The starting design was a 72-residue helical minibinder modelled against a DUF2948 family protein from Rhodothalassium salexigens. Each effect on binding described here comes from a calculation on a predicted structure, and nothing was measured.

Target sequence: MAKKPLKLVARTTEDVEVVSALLQDATVKVGDMTYRPGERRFACVVNRYRWEGRDGRRRRRGERVRAGVHADFVQAARVQNLSLDQHETVLDLLAIRAEVREGGPETLTFVFAGGAAIELTVDGFELVLEDISQPWRARRRPEHALD

Starting binder sequence: WIDPNEYLKAKGKDPDKGYSAFGDSKKARLFMQLIETRDAIKANGPSEALLAREASLLEQLNNVPDGDDDAQ

Backbone model:
């Protein structure tokens, strides 16, 4: 990795809020998600907007970067408003919400635009976000020949 | 709500055999391997072999092509 890559581990609800903010407007393809129930792990590769950037005030355009996200201690998963067959579907991630319920299980919920959601029931919070590529410039109009 | 385990069973796939209910793209597989390598480093400490595998996986993840992508 040539640049200083972001890596965060979230273990509290407050930590998850920070990770959620850093993943706002990230895009992710269904086919780039994986959940293998026997491994108790949910993982995905996303394109995230670099909100933290070097200094947003000095940059003319924003950047995106490929990032890996994984959650551990997963007991169960449920999905809403999402066809698991449609691997080429691209979703816009709005938030990740961590909830602790008295007497009930803890959950991490990935909330997407359009009403799709993935809810993970977890034994405890461990949500990891890490950059895994070089960043690139977002919204380069001259290179969008298909638009 | 849909349970991914029920989804896999409906397709004739045993959830205990390592099938993914969402996808199994090259990016997803490489990332899982990176996580496993990182777990091994935590458990056994860094070695030249483990660090080399981690670096190789990161290079591959950096270079995997995106298909058509709405994040332009």
């Amino acid at each position: 990795m040539a640049k200083k890559p972001l890596k965060l581990v979230a273990r509290t609800t407050e930590d998850v809020e920070v990770v959620s903010a850093l993943l706002q407007d990230a895009t992710v393809k269904v086919g780039d998600m994986t959940y293998r129930p026997g491994e108790r792990r949910f993982a995905c590769v996303v394109n995230r907007y670099r909100w933290e950037g070097r200094d947003g005030r000095r940059r003319r355009r924003g950047e995106r970067v490929r990032a890996g996200v994984h959650a551990d201690f997963v007991q169960a998963a449920r999905v809403q408003n999402l066809s698991l067959d449609q691997h080429e579907t691209v979703l816009d991630l709005l938030a990740i919400r961590a909830e602790v319920r008295e007497g009930g299980p803890e959950t991490l919920t990935f909330v997407f635009a359009g009403g799709a959601a993935i809810e993970l029931t977890v034994d405890g919070f461990e949500l990891v976000l890490e950059d895994i590529s070089q960043p690139w410039r977002a919204r380069r109009r001259p290179e969008h020949a298909l638009d | 709500w849909i349970d991914p385990n029920e989804y896999l069973k409906a397709k004739g796939k045993d959830p205990d055999k390592g099938y993914s209910a969402f996808g199994d793209s090259k990016k997803a597989r490489l990332f899982m391997q990176l996580i496993e390598t990182r777990d091994a480093i935590k458990a056994n400490g860094p070695s030249e072999a483990l660090l080399a595998r981690e670096a190789s996986l990161l290079e591959q993840l950096n270079n995997v092509p995106d298909g058509d992508d709405d994040a332009q």

The binder's N-terminus lay along the target strand carrying Val79, and its Phe22 sat among the target's Met33, Tyr35, Phe42 and Ile118. Helix 2 crossed the target's sheet, while helix 3 and the tail reached the target's Ile132 and Arg66. All replacements were in the binder.

## Trial 1

Ile2 to Trp with Lys11 to His left predicted affinity about the same. The indole added packing against the target's Val79 and Leu84, while His11 gave up a salt bridge to the target's Asp85. Neither replacement was kept.

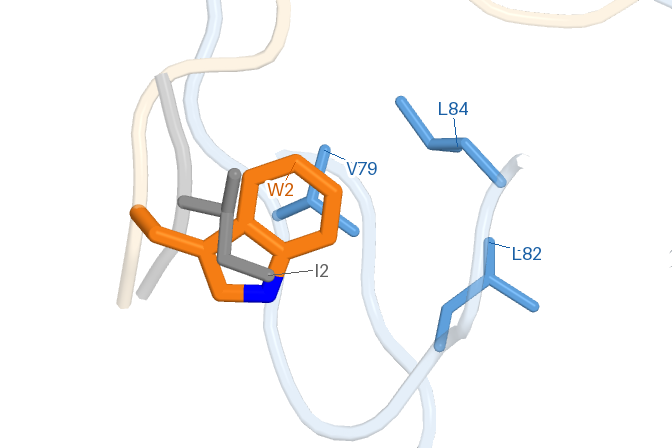
Ile2 to Trp near Val79, Leu82 and Leu84, with the old side chain gray, the new one orange and target residues blue. Here and below, any dashes link polar atoms that lie close in one sampled model; the text goes by what most predictions agree on, which may be fewer bonds.

## Trial 2

Pro4 to Glu and Leu61 to Thr were predicted to make little difference to binding and were dropped. Glu4 gained a backbone hydrogen bond with the target's Ala77 but stopped packing against it. Thr61 preserved leucine's contacts.

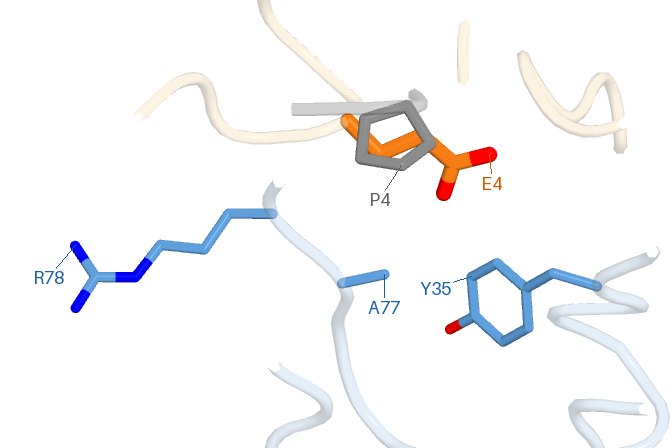
Pro4 to Glu beside the target's Tyr35, Ala77 and Arg78.

## Trial 3

With Tyr7 to Glu and Tyr19 to Val, predicted affinity held level, so the working design stood. Glu7 abandoned the target's Leu84 and Asp85, and position 19 only grazed the target either way. Neither tyrosine seemed essential.

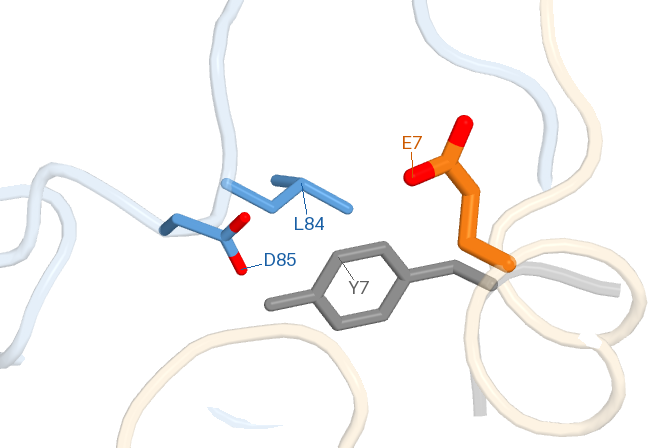
Tyr7 to Glu near the target's Leu84 and Asp85.

## Trial 4

Asp3 to Phe and Tyr7 to Asn brought no real change in predicted binding and were not retained. Phe3 leaned against the target's Arg78, while the shorter Asn7 scarcely reached the target's Leu84 and Asp85.

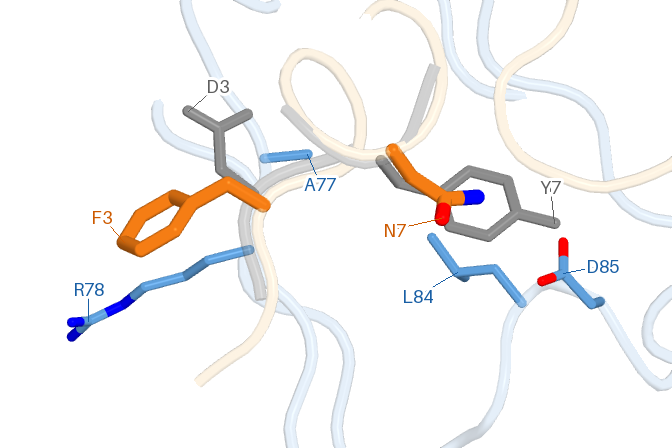
Asp3 to Phe and Tyr7 to Asn, with the target's Ala77, Arg78, Leu84 and Asp85.

## Trial 5

Lys27 to Asn with Leu61 to Asp was predicted to impair binding and was discarded. Asn27 traded a salt bridge with the target's Asp32 for hydrogen bonds to that residue and the target's Arg66. Asp61 lost its backbone bond to the same arginine and put a charge against the target's hydrophobic Ile132, plausibly a poor match.

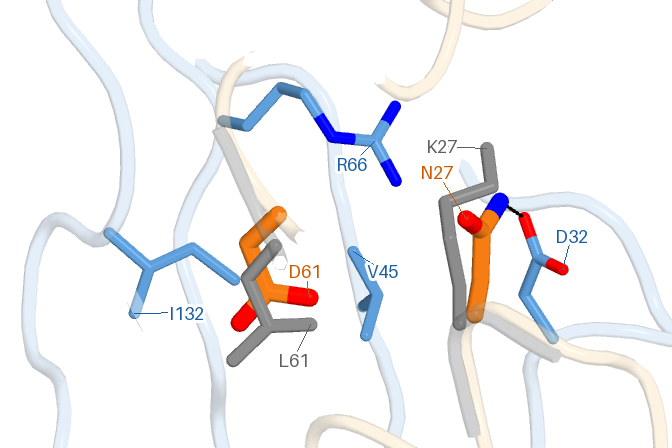
Lys27 to Asn and Leu61 to Asp, with the target's Asp32, Val45, Arg66 and Ile132.

## Trial 6

Predicted affinity rose with Ser20 to Asn and Asp69 to Lys, and both entered the working design. Ser20 had hydrogen-bonded to the target's Thr34 and Tyr35 backbone; the longer amide bridged the backbones of the target's Met33 and Tyr35. Position 69 made no stable contact before or after, which points to Asn20 without isolating it.

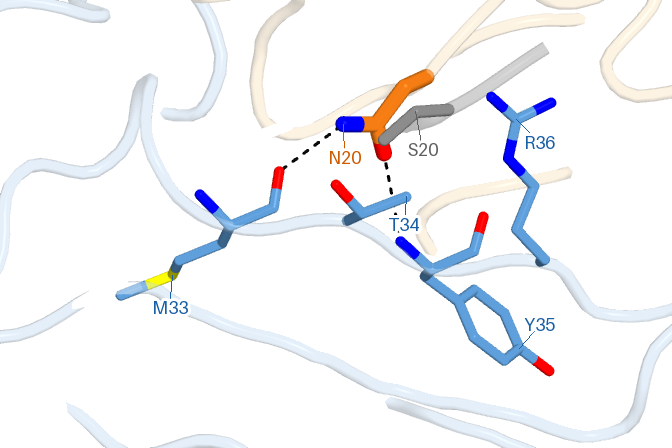
Ser20 to Asn beside the target's Met33, Thr34, Tyr35 and Arg36.

## Trial 7

Gly18 to Ala and Leu61 to Ile lowered predicted affinity and were dropped. Their own contacts did not explain it: position 18 stayed clear of the target, and Ile61 retained the target's Arg66 and Ile132. Elsewhere, the binder's Asn20 and Asn62 lost hydrogen bonds to target backbone.

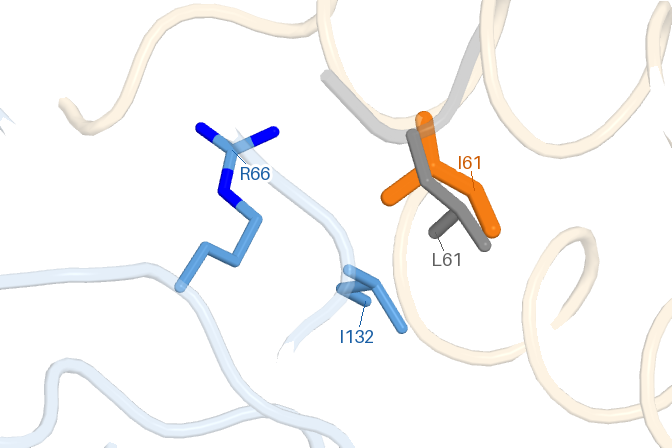
Leu61 to Ile near the target's Arg66 and Ile132.

## Trial 8

Ile35 to His with Arg38 to Lys was predicted to impair binding severely and was rejected. Ile35 had rested against the target's Arg41 and His70; histidine hydrogen-bonded to both, but the binder's Asp39 lost its salt bridge to that arginine. Lys38 still paired with the target's Glu130, so introducing polarity at 35 seemed the likelier cost.

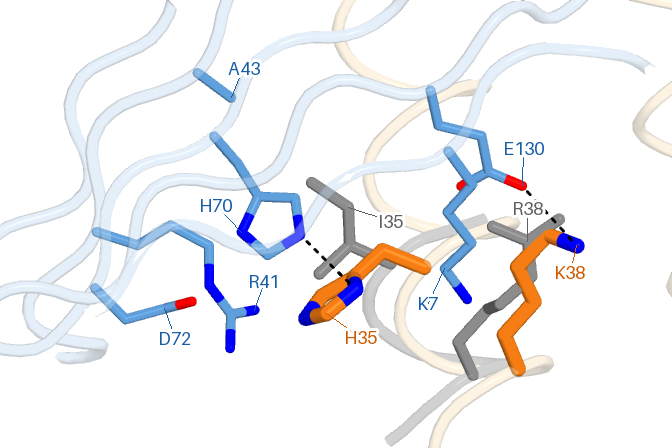
Ile35 to His and Arg38 to Lys, with the target's Lys7, Arg41, His70 and Glu130.

## Trial 9

Predicted affinity fell with Tyr7 to Asn and Lys27 to Trp, and neither was kept. Asn7 let go of the target, while Trp27 still touched the target's Val45 and Arg66 but lost Asp32 entirely. Since Asn7 had been tolerated in trial 4, the bulky indole was the stronger suspect.

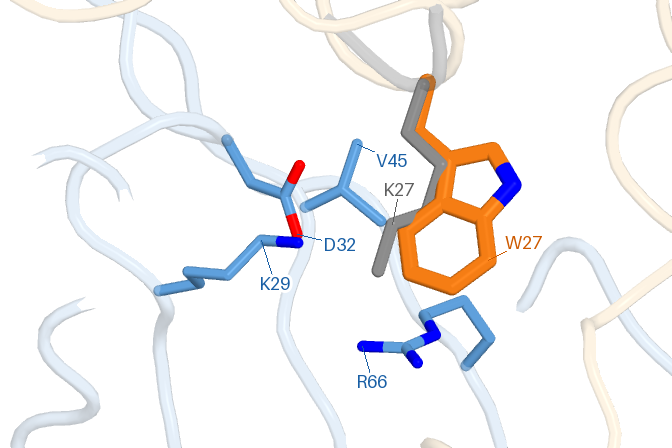
Lys27 to Trp among the target's Lys29, Asp32, Val45 and Arg66.

## Trial 10

Pro4 to Leu and Lys27 to Leu were predicted to improve binding, and both were carried forward. Leu4 extended proline's packing to the target's Val79 and Leu84 and made a backbone hydrogen bond with its Ala77, as Glu4 had, suggesting that the added hydrophobic contact mattered more. Leu27 lost the salt bridge but preserved packing against the target's Asp32, Val45 and Arg66, without a positive charge beside that arginine. Either replacement could have helped.

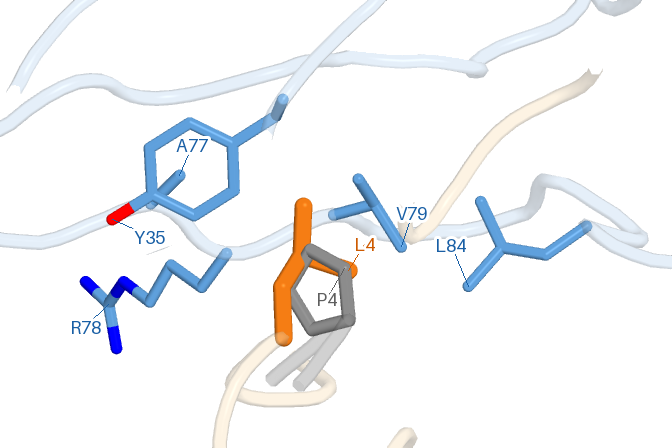
Pro4 to Leu among the target's Tyr35, Ala77, Val79 and Leu84.

## Trial 11

Ala28 to Val with Arg38 to Phe sent predicted affinity sharply down and was discarded. Val28 added contact with the target's Thr34, possibly crowding a close approach. Phe38 set a nonpolar ring against the target's Glu130, leaving that carboxylate without its salt bridge.

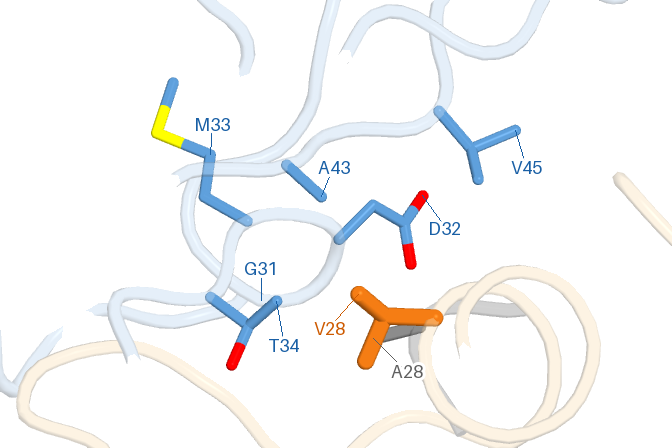
Ala28 to Val near the target's Asp32, Thr34, Ala43 and Val45.

## Trial 12

A large fall in predicted affinity followed Ser25 to Ala and Leu27 to Tyr, so the working design stayed. Ala25 lacked the hydroxyl that had bonded to the target's Gly31 and Asp32. Tyr27 hydrogen-bonded to the target's Arg66, but the binder's Val64 lost its backbone bond to that residue. Both the missing hydroxyl and the ring's bulk may have contributed.

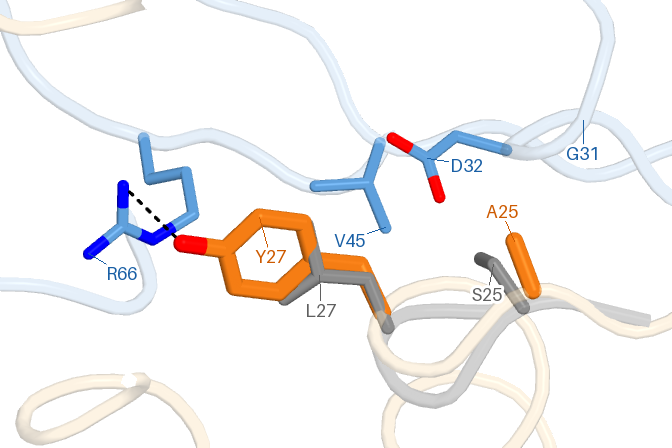
Ser25 to Ala and Leu27 to Tyr, with the target's Gly31, Asp32, Val45 and Arg66.

## Trial 13

Arg38 to Gln together with Leu58 to Arg raised predicted affinity, and both joined the working design. Neutral Gln38 hydrogen-bonded to the target's Glu130, while Arg58 left the target's Ile132 and took over the salt bridge. The glutamate thus remained paired, apparently without the repulsion between Arg38 and the target's Lys7.

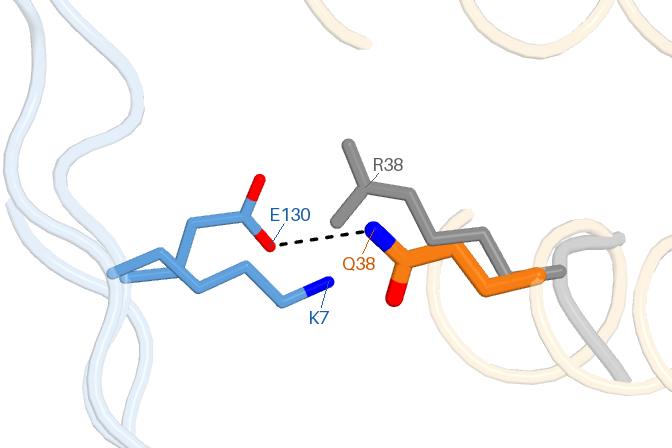
Arg38 to Gln near the target's Lys7 and Glu130.

## Trial 14

Lys69 to Ser and Asp70 to Ala left predicted binding essentially unchanged and were not adopted. By now Lys69 lay against the target's Trp136, near its like-charged Arg66, and the Asp70 backbone bonded to the target's Arg139. These contacts all vanished, suggesting little net contribution from them.

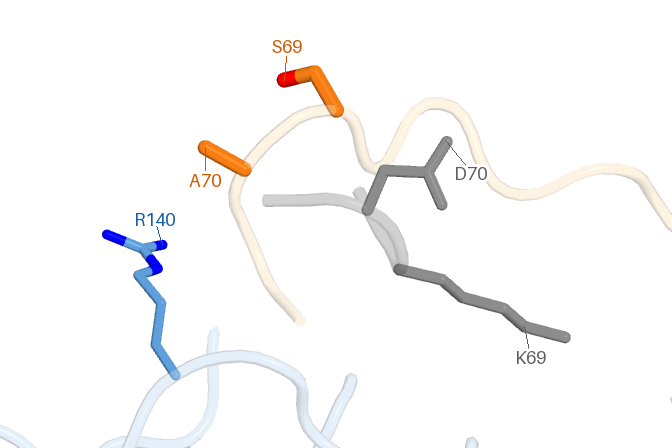
Lys69 to Ser and Asp70 to Ala with the target's Arg140, the old binder overlaid on the new pose.

## Trial 15

Tyr19 to Glu with Arg58 to Leu was predicted to impair binding and was dropped. Position 19 remained peripheral, while Leu58 returned to the target's Ile132 and surrendered the bridge to its Glu130. This supported a role for Arg58, although the binder's Asp24 also lost its pairing with the target's Arg36.

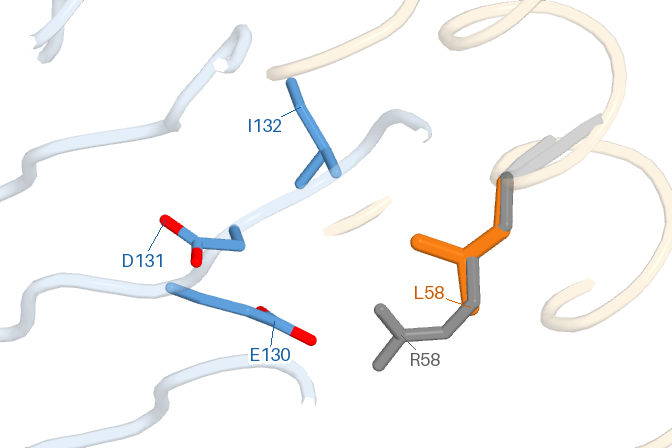
Arg58 to Leu beside the target's Glu130, Asp131 and Ile132.

## Trial 16

Predicted affinity fell steeply with Leu61 to Asn and Asp66 to Trp, and both were rejected. Trp66 exchanged a salt bridge with the target's Arg66 for packing against that residue and the target's Val46 and Asn47, probably poor compensation. Asn61 kept leucine's contacts but offered the target's Ile132 a polar surface.

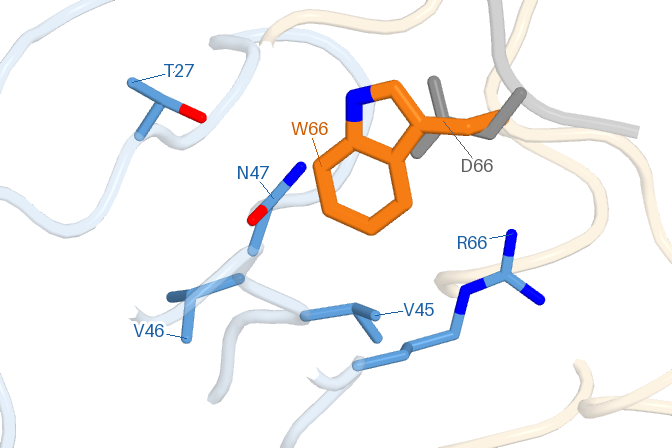
Asp66 to Trp near the target's Val45, Val46, Asn47 and Arg66.

## Trial 17

Gly18 to Glu and Phe22 to Thr were predicted to impair binding greatly and were not kept. Position 18 lost a backbone bond it had been making to the target's Arg36. Threonine only brushed the target where the phenyl ring had filled a hydrophobic pocket, probably the larger loss.

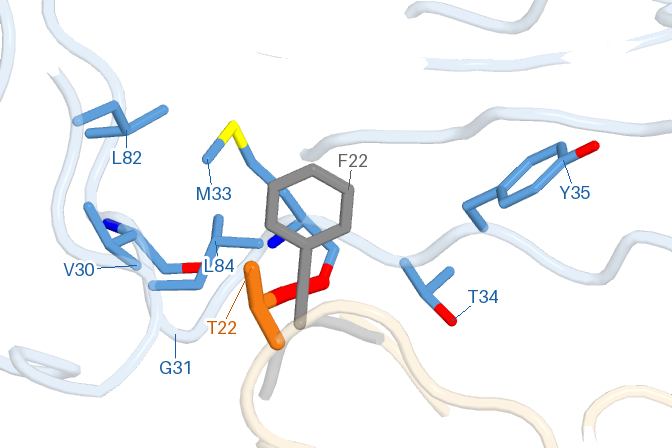
Phe22 to Thr among the target's Val30, Met33, Tyr35, Leu82 and Leu84.

## What the target wants

The best design came from trial 13 and carried Leu4, Asn20, Leu27, Gln38, Arg58 and Lys69. Its predicted affinity was far above the starting design's, with a confidently modelled interface.

Final binder sequence: WIDLNEYLKAKGKDPDKGYNAFGDSKLARLFMQLIETQDAIKANGPSEALLAREASLREQLNNVPDGDKDAQ

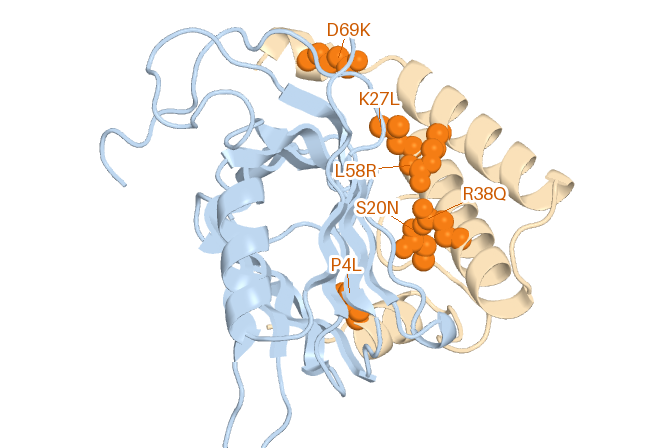
The final complex, with the target pale blue, the binder pale orange and side chains differing from the start as orange spheres.

Because replacements came in pairs, individual preferences remain inferences. The predictions favored a hydrophobic core of binder contacts: Phe22 in the pocket formed by the target's Met33, Tyr35, Phe42 and Ile118, Leu4 by its Val79 and Leu84, Leu27 over its Val45, and Ile35 against its Arg41 and His70. The binder's Trp1 and Phe31 also packed broadly but were never varied.

Around that core, they favored polar binder residues with specific partners: Asn20 and Ser25 bonding to target backbone, Gln38 and Arg58 sharing the target's Glu130, and Asp66 pairing with the target's Arg66. Binder positions 7, 19, 69 and 70 appeared more forgiving. The predictions argued against shrinking Phe22, enlarging Gly18 or Ala28, making position 35 polar, putting Asp or Asn at 61, and placing aromatic rings at 27, 38 or 66.